# Tuning a nanobody against a DUF3489 protein

The target is a DUF3489 domain-containing protein from Paracoccaceae: MQDKTINNALLALRRQIDRDNLDGMDHVEALLSLRGVPIPRLSPARKPDVAGKGVMARMIIEALQAGHSTQSGVTAHVAARRPDLSEWDAYRRTSLCLARLKRSGRVVREGRAWRLANKGVIMA

The starting binder is a 117-residue nanobody: EVQLVESGGGLVQPGGSLRLSCAASGGTSSNAIDGWFRQAPGKEREFVAAILPINGAKAYADSVKGRFTISADNSKNTAYLQMNSLKPEDTAVYYCAKIYYDGSIDWGQGTLVTVSS

Backbone model:
Amino acid sequence: MQDKTINNALLALRRQIDRDNLDGMDHVEALLSLRGVPIPRLSPARKPDVAGKGVMARMIIEALQAGHSTQSGVTAHVAARRPDLSEWDAYRRTSLCLARLKRSGRVVREGRAWRLANKGVIMA
Amino acid sequence: EVQLVESGGGLVQPGGSLRLSCAASGGTSSNAIDGWFRQAPGKEREFVAAILPINGAKAYADSVKGRFTISADNSKNTAYLQMNSLKPEDTAVYYCAKIYYDGSIDWGQGTLVTVSS
């Protein structure tokens, strides 16, 4: 496993995204967090979910509870409920949110399948 | 299953150019981060370049900045590394990789680049 080289690539992308004020910071930071890499503070305001926090996670958890287990199936569940999103945006946001949920221990990945951790965790 | 195939390696004189390609087959992965890495004999593998194709964000190792250019063609599911002003210290096996949003990684098998007089 080549963790150092992948981590270096992600950190370099993060610095360039920040320097040039580009999109994609959420993608790179989610991957860094998933890999357990300490994330230097660059934009603390970007860490707070200022819009849509919990909404995407809830839709994904609902998809997994309904029996969808593939990324494409979960994405389709999200897209049906967010017709304002393109197919690409629905896929991208689903992928990011799955990574966040895995990092927080709320979902697990087994091969190409996604499942709720510990038998269908329900948000209290 | 995604299979990554590197091409474009070879022998080149110092100051020359090469273009590496990394074609992905067997899947739709246009949203993955594409990366190029290299390993010189007796050294650890190192990061060379990465691109986030959805928005074009690019990053390079300091040792190649200004000489190498990463790009991607999402319609062909292919990433490229344009290597200009090559130096003997660029001699290495070059690997491409796709880093997916779920943290999984596919690696190519590598292509040898030799920069020598």

All structures here are computed, and the outcomes are judged from their interfaces rather than measured. Numbering runs sequentially along each chain, not by an antibody scheme.

The nanobody makes broad use of its framework face. Its F37, R45, F47 and W107 cover target Q2, T5, I6, A9 and A12, a mostly helical stretch. Binder I33, A50 and A59 gather around target L13, while I99 and I105 of CDR3 meet target I6. Binder N55 hydrogen-bonds to the backbone of target D23, binder Y101 bonds to target H27, and binder D102 forms a salt bridge with target R109. This design is our first lead.

## Design 1: A32L+K58T+G103A

Binder A32 has no lasting contact, K58 grazes target L13 and Q16, and G103 just reaches target L31, L34 and R35. According to the structural model, these mutations leave binding essentially unaffected.

The new L32 rests against target H27 and L31, and A103 against target L34. The extra packing brings no clear benefit, so the starting design remains the current lead.

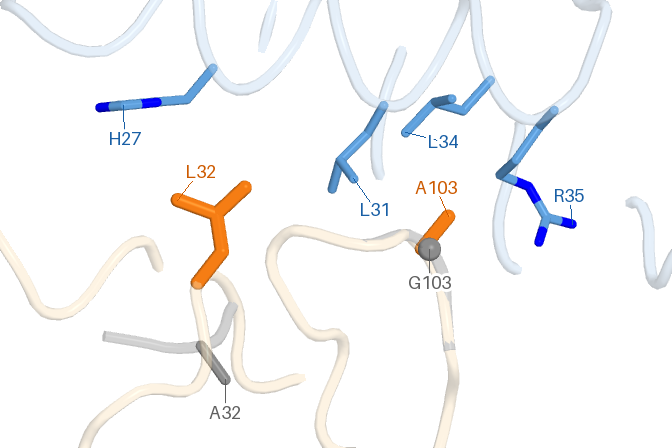
G103A and A32L beside target H27, L31, L34 and R35, with old side chains gray, new ones orange and target residues blue. Each close-up shows one of several predicted models, with close polar atoms joined by dashes; the description keeps to bonds found in a majority of the models.

## Design 2: A50V+L52D

In CDR2, A50 sits on target L13 and L52 on target G24. Under A50V+L52D, predicted binding is about the same.

V50 additionally reaches target A9, and D52 settles against target L13, which binder A59 no longer packs against. Gains and losses may simply cancel, and neither mutation is kept.

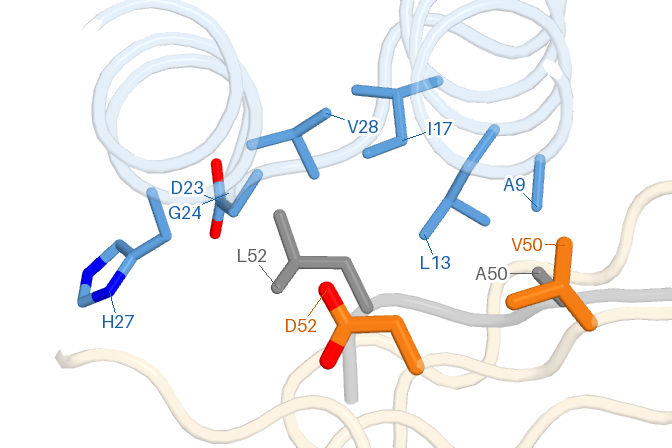
L52D and A50V with target A9, L13, G24 and their neighbors.

## Design 3: A57V+K58T+I105V

Binder A57 contacts target I17, K58 skims target L13 and Q16, and I105 lies on target I6. Against the current lead, this variant roughly ties on predicted affinity.

V57 exchanges target I17 for Q16 and L22, T58 remains peripheral, and V105 still covers target I6. It looks like an even trade, and the lead is unchanged.

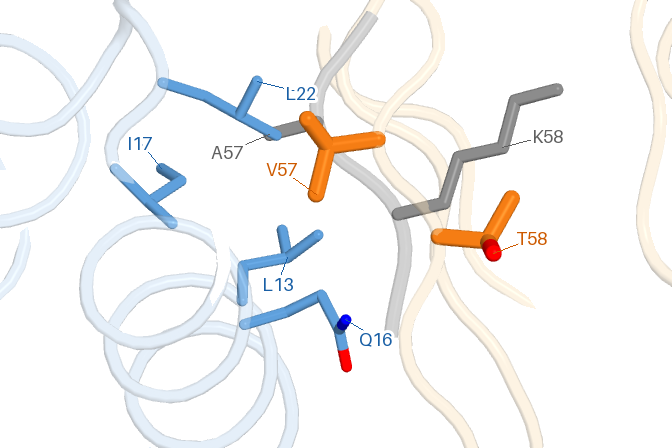
A57V and K58T near target L13, Q16, I17 and L22.

## Design 4: S30D+I54A+S104T

Binder S30 brushes target W88, S104 brushes target R109, and I54 has no consistent partner. If you make these mutations, modelled binding stays put.

None of the replacements holds a steady contact, so they probably sit too far out to matter in this pose. We leave them behind.

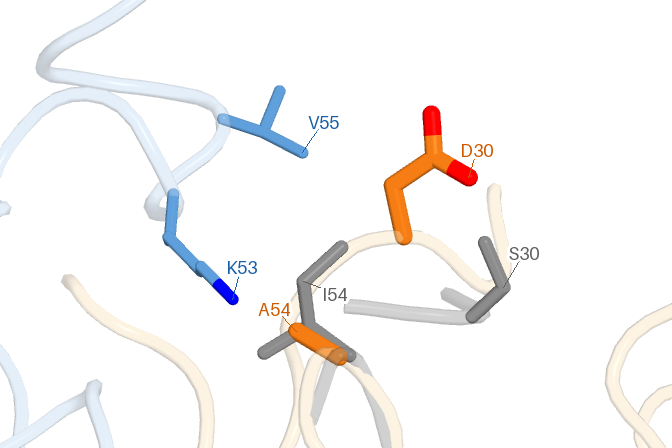
S30D and I54A with target K53 and V55, the old binder superposed on the new pose.

## Design 5: N31M+I99F+Y101H

Binder N31 leans on target W88 and I99 on target I6, while Y101 bonds to target H27 and touches target S95. Following these mutations, the complex is predicted to be less stable.

The discarded variant has no reliable pose from which to read contacts. Phenylalanine might fit poorly beside target I6, but either other change could be responsible.

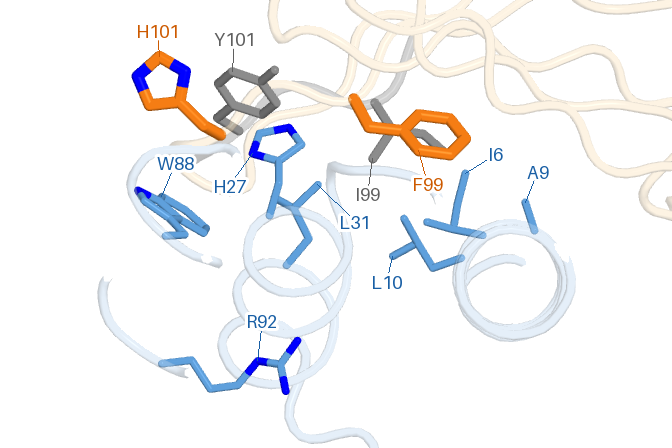
Y101H and I99F with target residues including I6, H27 and L31.

## Design 6: S30A+A50Y+I99S

Binder S30 is only marginally in touch with target W88, whereas A50 and I99 press on target L13 and I6, respectively. Should these mutations be adopted, the target is expected to be held far more weakly.

The model cannot place this binder with confidence, and we drop it. Plausibly tyrosine crowds the helix, while serine removes nonpolar cover from target I6.

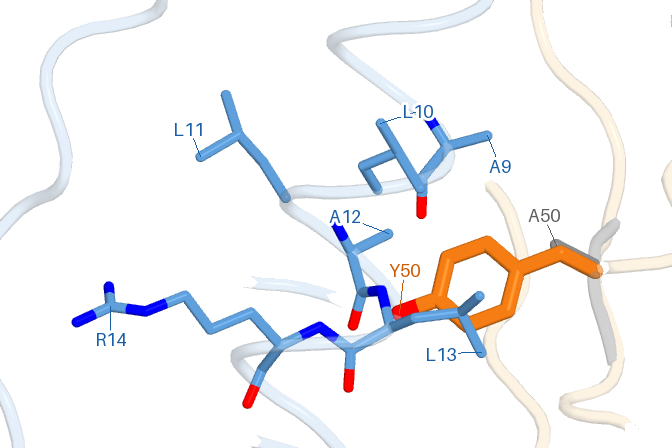
A50Y against target A9 through R14, the variant overlaid on the earlier pose.

## Design 7: N31Y+A50M+L52Q

Binder N31, A50 and L52 contact target W88, L13 and G24, respectively. According to the structural model, this combination decreases binding.

No dependable arrangement emerges, and the lead stands. Methionine may be too large for position 50, which would fit the results with valine and tyrosine, though none was tried alone.

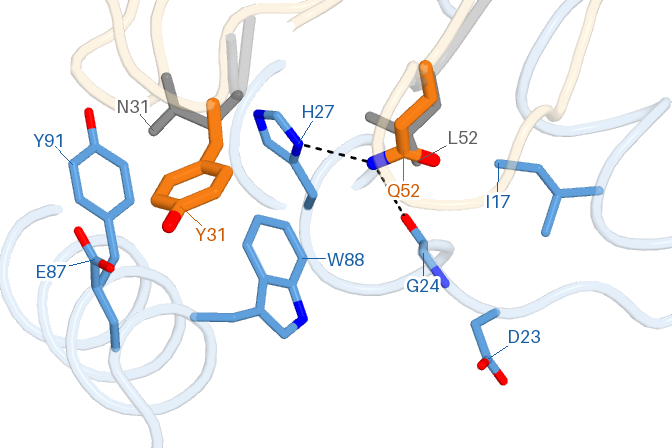
L52Q and N31Y with target G24, H27, W88 and nearby residues.

## Design 8: K58L+A59V

Binder K58 lightly touches target L13 and Q16, and A59 nestles against target A12 and L13. Under K58L+A59V, predicted binding is far worse.

The pose is too uncertain to interpret, and the pair is rejected. I suspect that branched valine cannot fit where alanine's methyl meets the helix, although K58L may contribute.

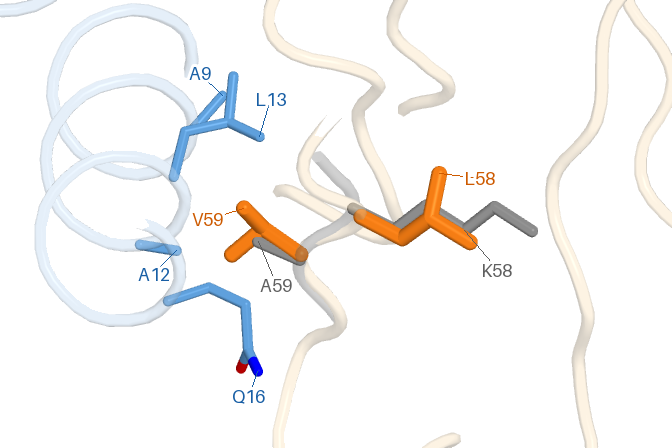
A59V and K58L beside target A9, A12, L13 and Q16, the variant overlaid on the earlier pose.

## Design 9: L52F+Y101F+S104T

Binder L52 rests on target G24, Y101 bonds to target H27 and contacts target S95, and S104 grazes target R109. Against the current lead, the variant ties on computed affinity and is not retained.

F52 spans target G24 and H27, and T104 has no stable partner. F101 stays against target H27 without the hydrogen bond, suggesting that the tyrosine hydroxyl is dispensable.

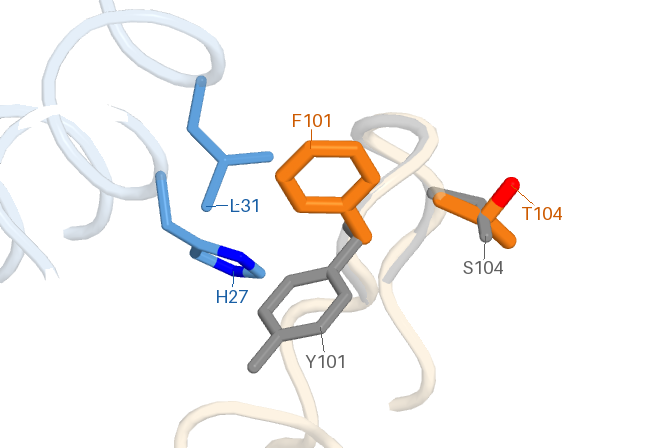
Y101F and S104T with target H27 and L31, the old binder superposed on the new pose.

## Design 10: P53L+A57V+K58T

Within CDR2, P53 has no steady contact, A57 meets target I17, and K58 skims target L13 and Q16. If you make these mutations, predicted binding goes up sharply. This becomes the current lead.

The pose shifts, and the target's C-terminal tail lies along CDR2. T58 hydrogen-bonds to the backbone of target N118 through both main chain and side chain. V57 covers target I17 and L22, and L53 just reaches target I122. Binder I51 gains target G120 and I122, while L52 gains target V28.

Design 3 carries A57V+K58T without this gain, so replacing proline may free the loop to pair with the tail. P53L is not tested alone, however, and the credit belongs to the combination.

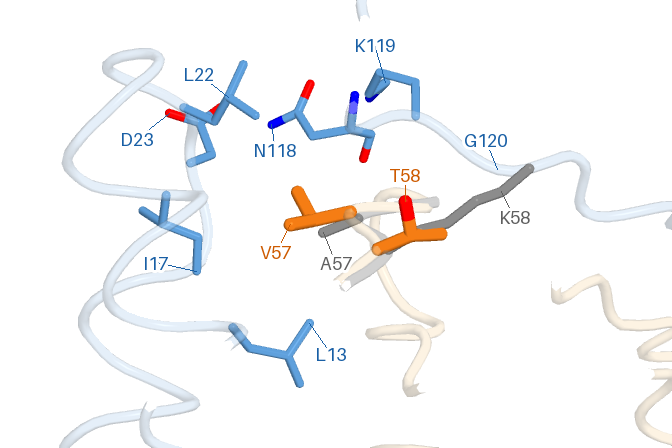
A57V and K58T with target I17, L22 and N118 through G120, the old binder superposed on the new pose.

## Design 11: A59G+A97G

In the new lead, A59 sits against target A12 and L13, and A97 brushes target I6. Following A59G+A97G, the modelled complex is less stable, so both alanines stay.

G59 scarcely reaches the helix and G97 loses touch, although binder F47 picks up target N8. Lost methyl packing and greater backbone flexibility are both plausible costs. Together with design 8, this hints that position 59 is alanine-sized.

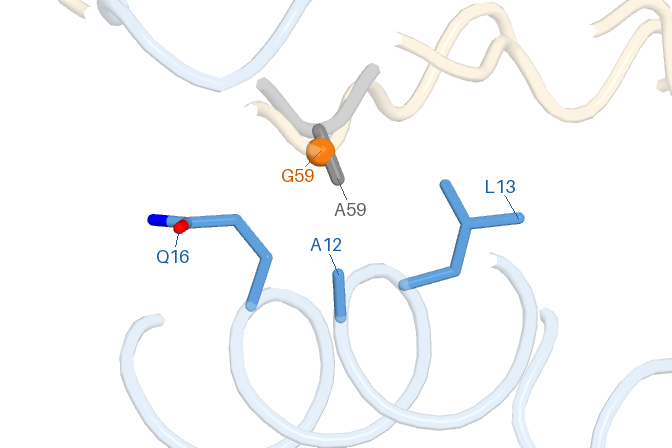
A59G facing target A12, L13 and Q16.

## Design 12: I33V+L52Y+N55K

Binder I33 contacts target L13, and L52 contacts target G24 and V28. N55 bonds to the backbone of target D23 and, through its own backbone, to target K119. With these mutations, the target is expected to be held far more weakly.

The pose moves. V33 keeps target L13, Y52 hydrogen-bonds to target H27, and binder E44 gains a salt bridge with target K4. But K55 loses both of asparagine's bonds, binder I51 releases the tail, and binder G56 loses its backbone bond to target G120. Those losses probably outweigh the gains, and design 10 stays ahead.

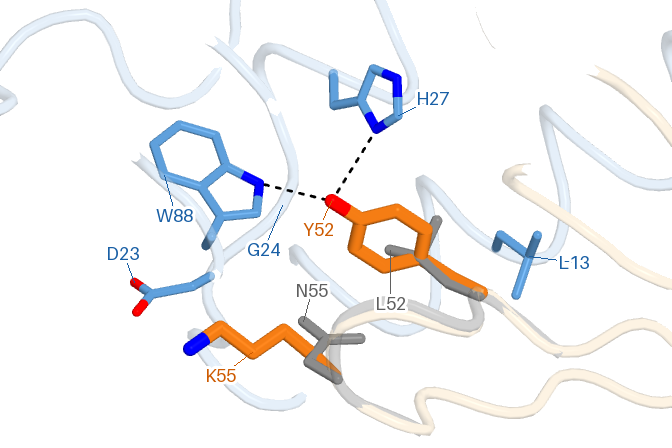
L52Y and N55K near target L13, D23, G24 and H27, the old binder superposed on the new pose.

## Design 13: V57I+I99D

Binder V57 lies against target I17 and L22, and I99 against target I6 and L31. According to the structural model, V57I+I99D greatly decreases binding.

The variant finds no trustworthy pose and is dropped. Burying a carboxylate between nonpolar side chains seems the likelier problem, though extra bulk at binder position 57 cannot be excluded.

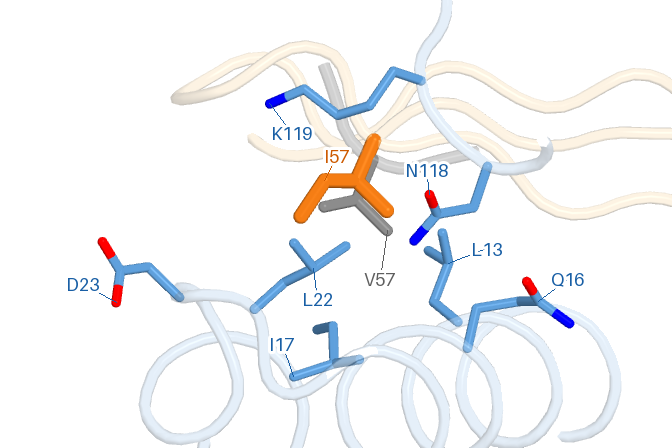
V57I among target I17, L22, N118 and their neighbors, the variant overlaid on the earlier pose.

## Design 14: I33Y+N55I+Y101L

Binder I33 touches target L13, N55 links target D23 and K119, and Y101 leans on target H27. Under these mutations, computed binding is far worse.

The geometry is unresolved, and the lead holds. Isoleucine cannot supply asparagine's side-chain hydrogen bond, and tyrosine may crowd target L13, but neither cause is established.

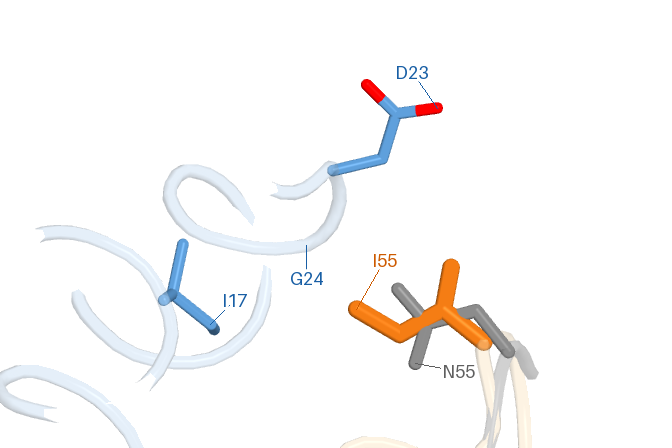
N55I near target I17, D23 and G24, the variant overlaid on the earlier pose.

## Design 15: N55W+V57E

Binder N55 bonds to target D23 and K119, while V57 covers target I17 and L22. Against the current lead, this variant loses heavily on predicted affinity and is set aside.

W55 spreads over target D23, G24, M56, R93 and L96 but makes neither hydrogen bond. E57 brings negative charge close to target D23, and binder I51 and G56 lose their hold on the tail. Repulsion and the loosened tail probably cost more than tryptophan's packing returns.

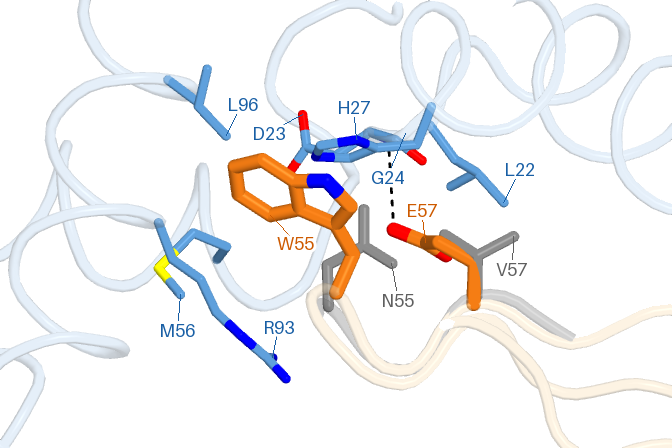
N55W and V57E with target L22, D23, M56, R93 and L96, the old binder superposed on the new pose.

## Design 16: G103A+I105V

In CDR3, G103 grazes target L31, L34 and R35, and I105 rests on target I6. If you make G103A+I105V, predicted binding goes up, and this becomes the current lead.

A103 sits against target L34 and R35, and V105 keeps target I6, although binder I99 loses target L31. The added methyl plausibly fills a small gap. These mutations appear separately in designs 1 and 3, which only tie, so the benefit may depend on their pairing or on the shifted pose.

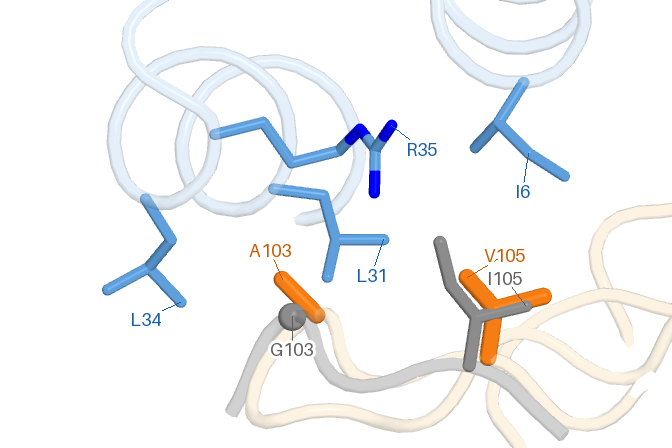
G103A and I105V beside target I6, L31, L34 and R35.

## Design 17: L52V+N55D+A103V

Binder L52 contacts target G24 and V28, N55 bonds to target D23 and K119, and A103 meets target L34 and R35. Following these mutations, the predicted complex is far less stable, so none is kept.

There is no convincing pose to inspect. Aspartate could repel target D23, and valine could be too short at binder position 52 or too bulky at 103.

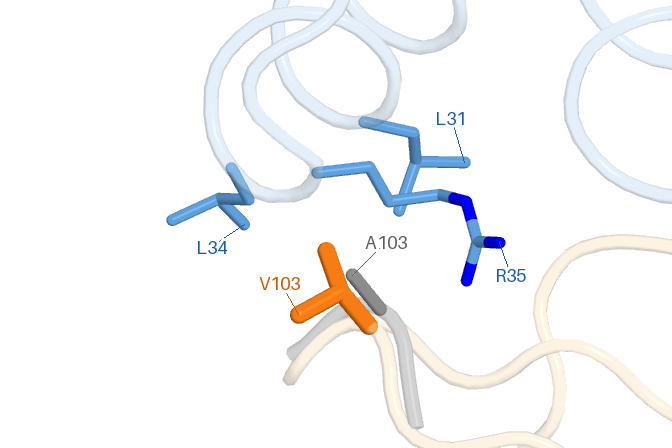
A103V beside target L31, L34 and R35, the variant overlaid on the earlier pose.

## The final design and what the target wants

The best overall is design 16, carrying P53L+A57V+K58T+G103A+I105V: EVQLVESGGGLVQPGGSLRLSCAASGGTSSNAIDGWFRQAPGKEREFVAAILLINGVTAYADSVKGRFTISADNSKNTAYLQMNSLKPEDTAVYYCAKIYYDASVDWGQGTLVTVSS

Its predicted binding is far better than the starting design's, though confidence in the interface is only moderate.

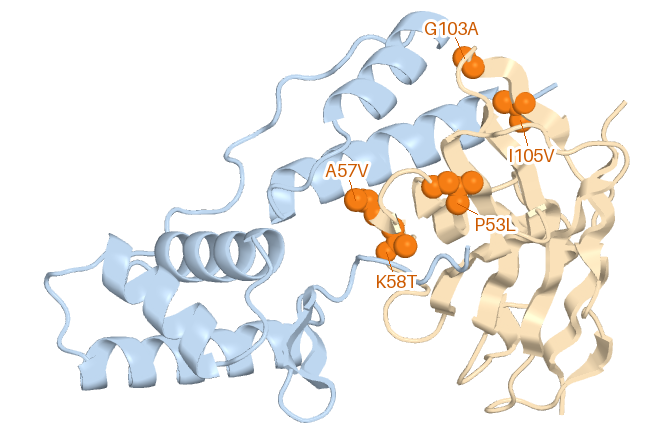
The whole final complex, with the target pale blue, the binder pale orange and side chains that differ from the start as orange spheres.

The predictions favor a nonpolar face against the target's N-terminal helix. Binder F37, F47 and W107 supply aromatic cover, with aliphatic I99 and V105 on target I6, and I33 on target L13. Where the binder approaches a helix closely, small side chains appear to suit it: alanine or valine at 50, and alanine at 59 and 103.

They also favor a CDR2 that engages the target's tail. Binder N55, G56 and T58 provide hydrogen bonds, I51 and L53 lie against target I122, and V57 covers target I17 and L22 nearby. Framework A72 and N74 extend the backbone pairing along target V121 and M123.

Keep asparagine at binder position 55, since every design replacing it fares far worse, albeit always alongside other mutations. With the same caveat, the predictions argue against bulk at 50, glycine or valine at 59, negative charge at 57, and polar or aromatic residues at 99. Above all, they discourage adding local contacts at the expense of the tail.